User: A lone histidine, set among acidic and small hydrophobic residues, marks this site on the glycine cleavage system H protein from Alphaproteobacteria.

The target is: MSIVRFNDNHQWVRLDGSEAVVGITDYAQTQLGEIVHVDLPQVGKRVEQAREVAAIESVKVANELLAPLSGEVTGVNTALNDDPAKINGDPMGKGWLFKLRLADAKEFDALLDEEAYKRFVNALGTTNL

The starting minibinder is: MDELARQMIRFIRLLRQVLRMPRRRRRRIYAGLLRKYDYIVEQFRQQGERNSREQRQYMAELAALIRAIA

Co-folded model of the target and the binder:
């Protein structure tokens, strides 16, 4: 049984036991536009929550991705090396980025559930500039 | 430091990395890279006389890299 949670940096995390699969949300890929390159971490790298772990390059912007949770990288989606636009087409599925073996389950418990994330995103759309 | 120059520097680094890839892989991703290049060219043209010396240098480097990858 897997559980999906989100952070305020528009990443999703699907947890199944101690393995977490990480990607960006549909909102994020829409804001970034066409993705032309991803820079994925090395398998075996140990990462801390909120430290840089990857990067996404789109036509109009580039962003560093911060680790949503602390752990060790156990897998990366090498299909994105040749076809990064999979993230645009299927961000929650074929567009997954990397997998972590979690070091701290409390970090996952602090993430937003789907309903809370939807409210967070909706609040962004109503903000005046 | 201006945002366009920062984007140019990051893209230069990416294109240098791509140039070291096998030609077959470069061909698969080239169309997306070219669309980003065209976007950068348009941003550079829109700035016109306000482009910095660094931006002009980076634009020349990007043009050379795109030709080398093609």
């Amino acid at each position: 049984m897997s559980i999906v949670r989100f952070n305020d940096n528009h990443q999703w995390v699907r947890l199944d036991g101690s393995e977490a699969v990480v990607g960006i949300t549909d909102y994020a890929q829409t804001q970034l536009g066409e993705i032309v390159h991803v820079d994925l971490p090395q398998v075996g790298k140990r990462v801390e929550q909120a430290r840089e772990v990857a990067a996404i390059e789109s036509v109009k912007v580039a962003n560093e991705l911060l680790a949503p949770l602390s752990g060790e990288v156990t897998g990366v989606n090498t299909a994105l090396n040749d076809d990064p636009a999979k993230i645009n087409g299927d961000p929650m599925g074929k567009g997954w980025l990397f997998k972590l073996r979690l070091a701290d389950a409390k970090e996952f418990d602090a993430l937003l559930d789907e309903e809370a994330y939807k409210r967070f995103v909706n609040a962004l759309g109503t903000t005046n500039l | 430091m201006d945002e366009l120059a920062r984007q140019m520097i990051r893209f230069i680094r990416l294109l240098r990395q791509v140039l070291r890839m096998p030609r077959r892989r470069r061909r698969r991703i080239y169309a997306g890279l070219l669309r980003k290049y065209d976007y950068i060219v348009e941003q550079f043209r829109q700035q016109g006389e306000r482009n910095s010396r660094e931006q002009r240098q980076y634009m020349a480097e990007l043009a050379a890299l795109i030709r080398a990858i093609a």

How do they meet?

Advisor: Binder helix 1 places L14 against that histidine, H37. On helix 2, R25, R28, R35 and K36 pair with target acids, while Y39 rests on target V59 and K60. All structures and outcomes here are computed predictions, not laboratory measurements. Each trial is compared with the parent, the best design so far.

User: What does Q7E/Y39W do?

Advisor: It is predicted to impair binding severely. No reliable pose remains, so the contacts cannot separate the bulkier ring from the new charge at binder position 7, which grazes target K60 and V61 in the parent.

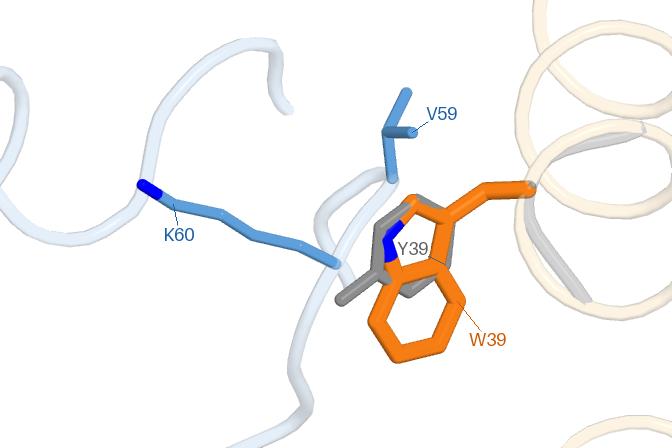
Y39W is overlaid on the parent's pose by target V59 and K60, with the old side chain gray, the new orange and target residues blue. Throughout, dashed lines are the polar contacts of just the one model drawn; only those that persist from model to model count as bonds in the text.

User: And R25S/I29L?

Advisor: This ranks higher and becomes the parent. Serine trades arginine's contacts with target N81 and salt bridge to D82 for a hydrogen bond to D82. Leucine keeps the packing on D82 and also reaches target P84. Elsewhere, binder R10 gains a salt bridge to target E57, and L33 meets target V36. The helix may sit more snugly, though either substitution could be responsible.

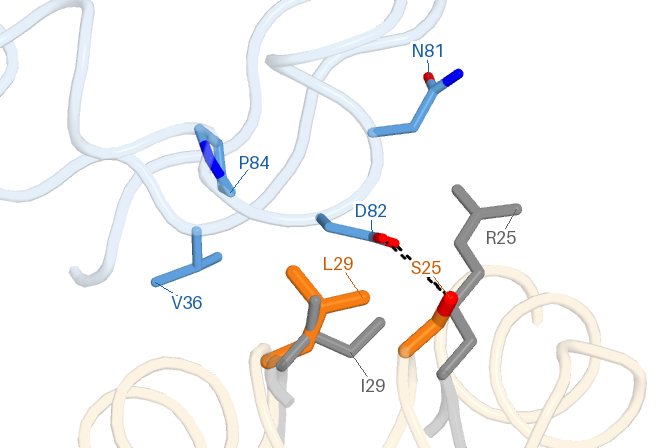
R25S/I29L appears with target V36, N81, D82 and P84.

User: What about M21N/Y39V?

Advisor: The modelled interface deteriorates sharply, leaving no dependable pose. Valine may be too short to cover target V59 and K60 as tyrosine does, but the methionine near target N81 and D82 changes too.

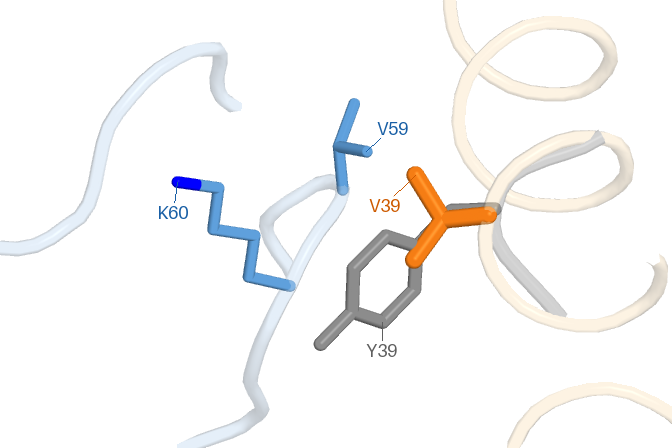
Y39V is overlaid on the parent beside target V59 and K60.

User: How does R35E/K36E fare?

Advisor: It ranks far lower, without a credible placement. In the parent, R35 pairs with target E34, while K36 pairs with target E57 and hydrogen-bonds to the backbone of S58 and V59. Reversing both charges probably turns attraction into repulsion.

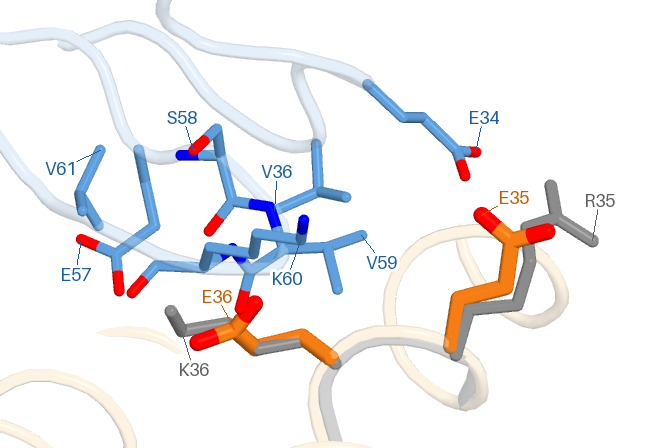
R35E/K36E is superimposed near target E34, E57, S58 and V59.

User: And Q17R/R53P?

Advisor: It is predicted to be very harmful, and the pose becomes uncertain. Binder Q17 only brushes target H37 and D39, and R53 has no lasting contact. Proline could disrupt helix 3, although the new arginine may also contribute.

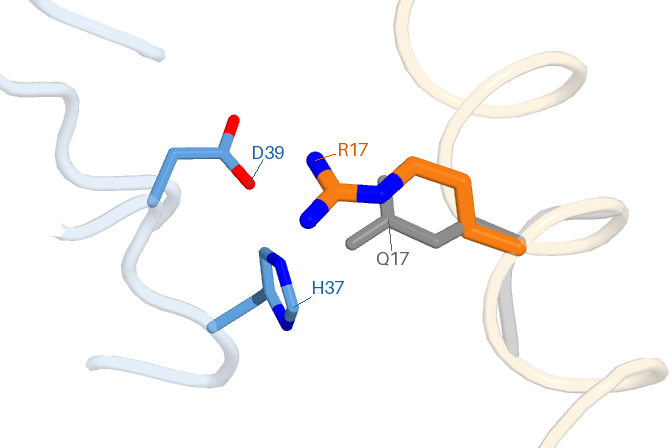
Q17R is overlaid near target H37 and D39.

User: What follows from G32L/R35W?

Advisor: Predicted binding diminishes greatly, with no settled pose. Tryptophan cannot replace the salt bridge to target E34, and leucine may crowd the spot where glycine approaches target E34, V36 and V59.

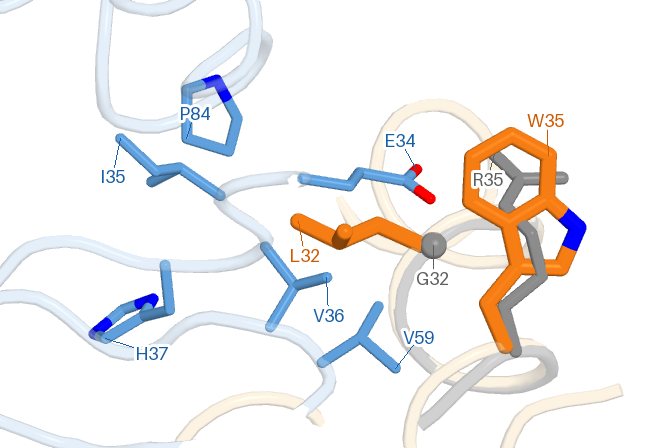
G32L/R35W is superimposed beside target E34, V36 and V59.

User: How about F11R/M21R?

Advisor: That trial ranks far lower and yields no trustworthy pose. Binder F11 skims target E57, and M21 skims target N81 and D82. Arginines might seem suited to those acids, but losing hydrophobic side chains may unsettle the binder's fold.

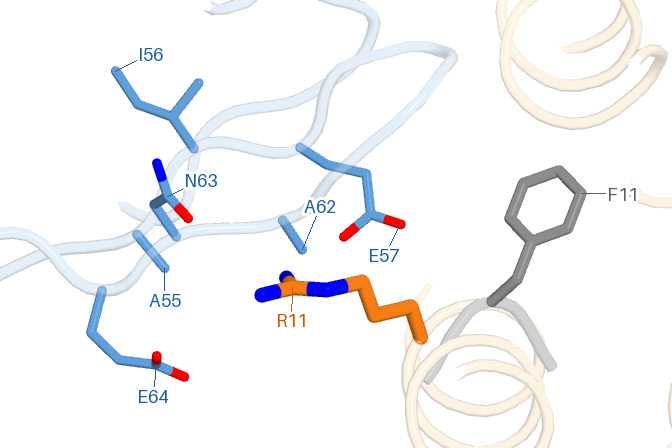
F11R is overlaid near target E57, A62 and E64.

User: And Q17E/Y39K?

Advisor: It is predicted to impair binding heavily, leaving the placement unresolved. Glutamate near target D39 and lysine near target K60 could each meet repulsion, and the aromatic ring is gone as well.

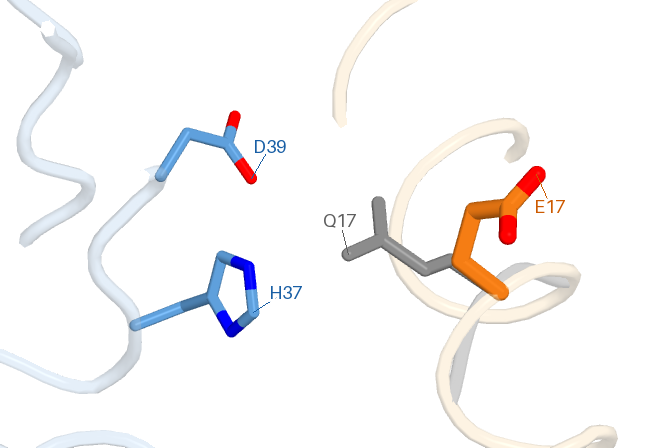
Q17E is superimposed by target H37 and D39.

User: What happens with L14R/L29I?

Advisor: The modelled interface deteriorates greatly. Binder position 14 still touches target H37 but loses E57, while position 29 keeps target D82 but loses P84. The salt bridges from binder R10 to E57 and R28 to D82 also vanish, suggesting that close packing supports neighboring charge pairs.

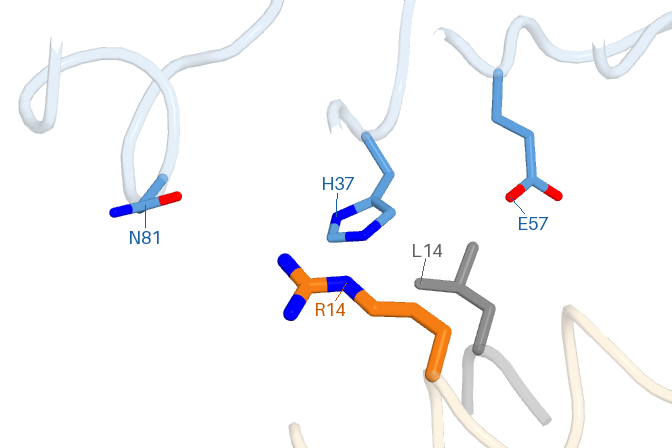
L14R appears with target H37, E57 and N81.

User: And F11Y/R28Q?

Advisor: This ranks far below the parent, with no convincing pose. Neutral glutamine cannot keep arginine's salt bridge to target D82, a plausible cost, though the tyrosine's share is unknown.

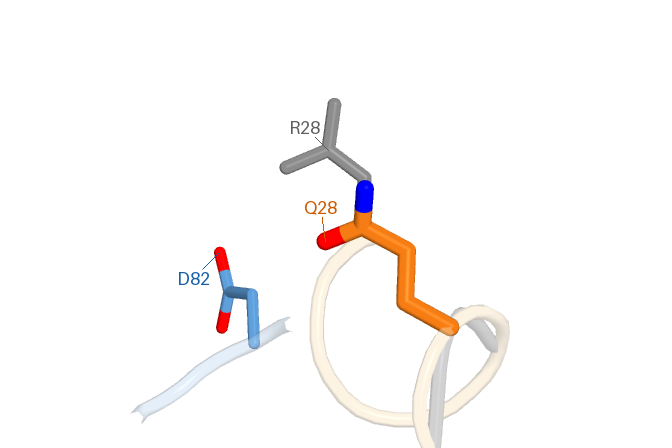
R28Q is overlaid beside target D82.

User: What about R10N/R35K?

Advisor: It is predicted to diminish binding sharply, and the pose is unreliable. Binder R10 pairs with target E57 and E64 and lies against A62, which short, neutral asparagine probably cannot match. Lysine retains the charge facing target E34 but alters its reach.

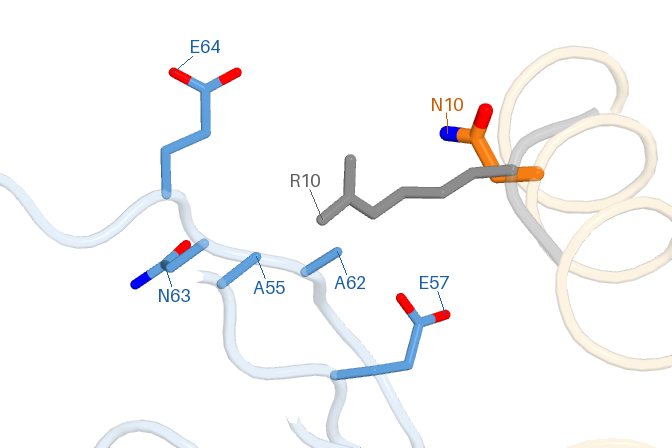
R10N appears with target E57, A62 and E64.

User: And R10F/R35K?

Advisor: It also ranks far lower, again lacking a clear pose. Phenylalanine offers bulk but no charge for the target's acids. Since both trials include R35K, neither isolates binder position 10.

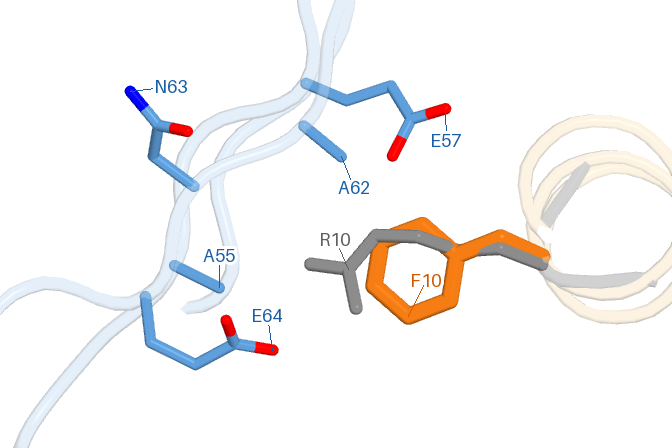
R10F is superimposed near target E57, A62 and E64.

User: How does F11Y/S25A compare?

Advisor: It ranks lower. Either ring at binder position 11 only grazes target E57, whereas alanine loses serine's hydrogen bond to target D82. That loss is the likelier cause, though it is not isolated.

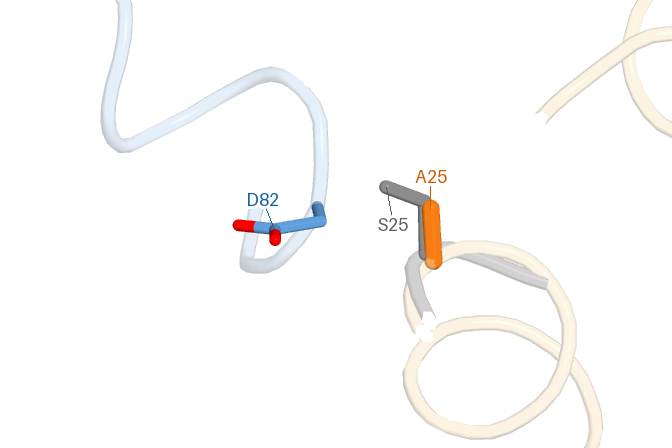
S25A is shown with target D82.

User: What does L14I/M59L do?

Advisor: It is predicted to improve binding and becomes the parent. Isoleucine keeps the packing on target H37 and E57, while binder position 59 still has no persistent contact. Binder R10 exchanges target E64 for D39, R13 also pairs with D39, and M21 settles against target D82. Either substitution might subtly reposition helix 1.

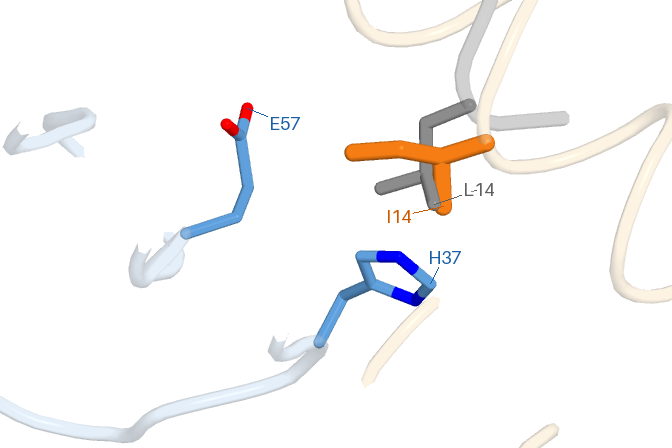
L14I appears with target H37 and E57.

User: And L33F/R35Q?

Advisor: The modelled interface deteriorates badly, leaving no firm pose. Phenylalanine may be too large where leucine meets target V36, and glutamine removes the charge paired with target E34.

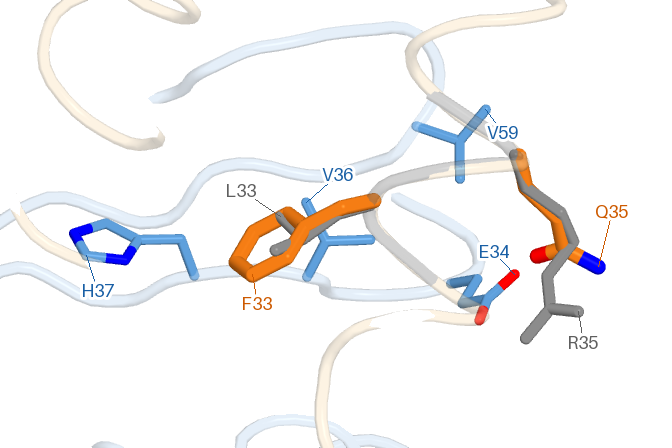
L33F/R35Q is overlaid near target E34 and V36.

User: What about Y39F/Q47E?

Advisor: It is predicted to be harmless, ranking about level, so the parent stays. Phenylalanine still covers target V59 and K60, suggesting the hydroxyl is dispensable. Binder position 47 makes no stable contact either way, and R10 loses its bridge to target D39 without evident cost.

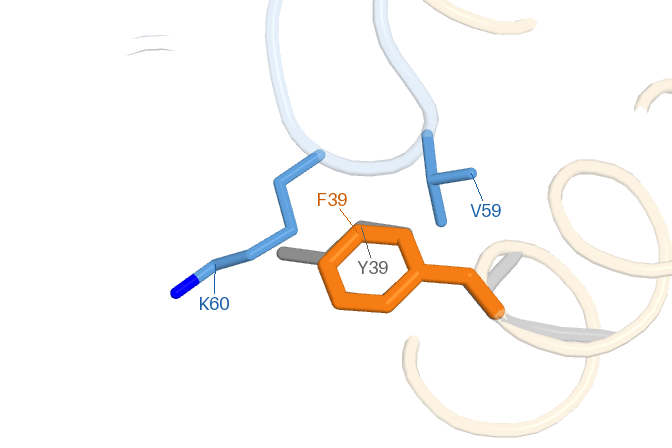
Y39F is shown with target V59 and K60.

User: And Q7E/Y39A?

Advisor: This ranks far lower, with its placement in doubt. Alanine removes the ring lying on target V59 and K60, a likely loss, although the glutamate near K60 could also matter.

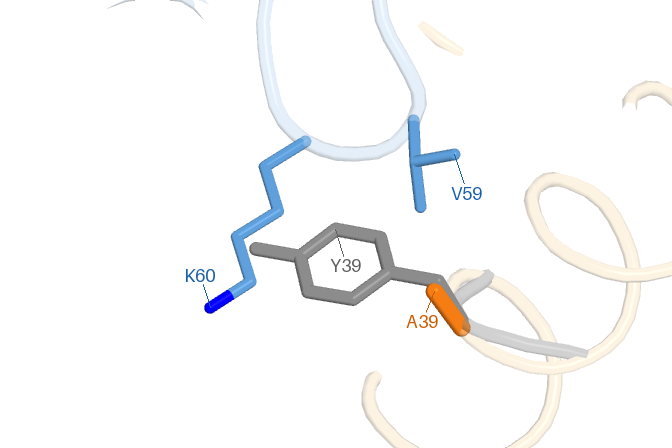
Y39A is superimposed beside target V59 and K60.

User: How does Q17T/G32M fare?

Advisor: It is predicted to be very harmful, and no dependable pose emerges. In this parent, Q17 hydrogen-bonds to target H37, which threonine may not reach. Methionine, like leucine earlier, may overfill the space by target E34 and V36.

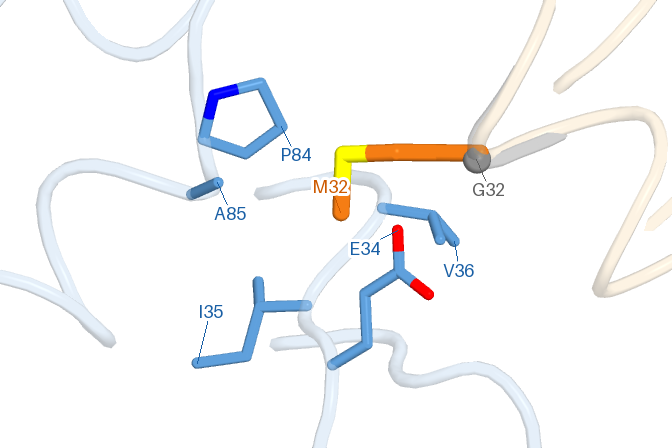
G32M is overlaid near target E34, V36 and P84.

User: And K36R/Y39A?

Advisor: Predicted binding diminishes steeply, with no reliable pose. Arginine stays positive but may not reproduce lysine's fit against target E57, S58 and V59. The missing ring alone might explain the result, however.

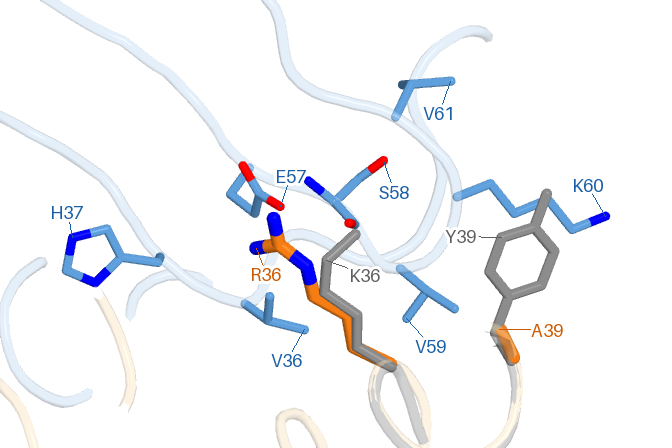
K36R/Y39A is superimposed by target E57, S58, V59 and K60.

User: Which design ranks highest overall?

Advisor: The one carrying L14I/R25S/I29L/M59L, which ranks far above the start and has a confidently predicted interface.

Its sequence is: MDELARQMIRFIRILRQVLRMPRRSRRRLYAGLLRKYDYIVEQFRQQGERNSREQRQYLAELAALIRAIA

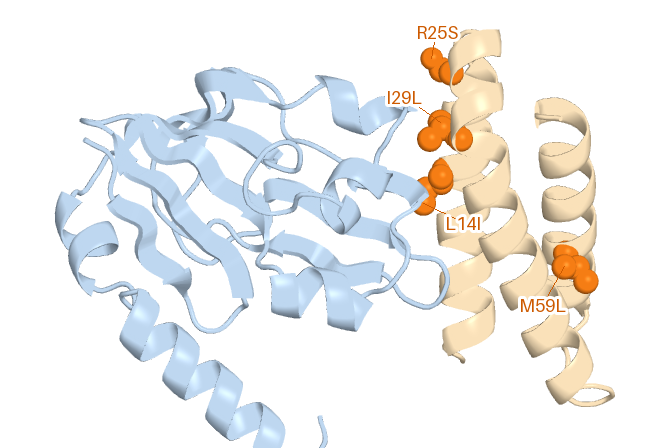
The whole complex shows the target pale blue, the binder pale orange and side chains that differ from the start as orange spheres.

User: What does this target want from a binder?

Advisor: The predictions favor positive side chains facing its acids: binder R10 at target E57 and D39, R13 at D39, R28 at D82, R35 at E34, and K36 at E57 and the adjoining backbone. They also favor hydrogen bonds from binder S25 to target D82 and from Q17 to H37.

Between these, the preferred packing is aliphatic, with binder I14 on target H37 and E57, M21 on N81 and D82, L29 on D82 and P84, and L33 on V36. Tyrosine or phenylalanine at binder position 39 covers target V59 and K60.

The predictions disfavor removing or reversing those charges, adding bulk at binder position 32, replacing hydrophobic residues with arginine, and putting proline in a helix. Because the substitutions come in pairs, each single-position preference remains an inference.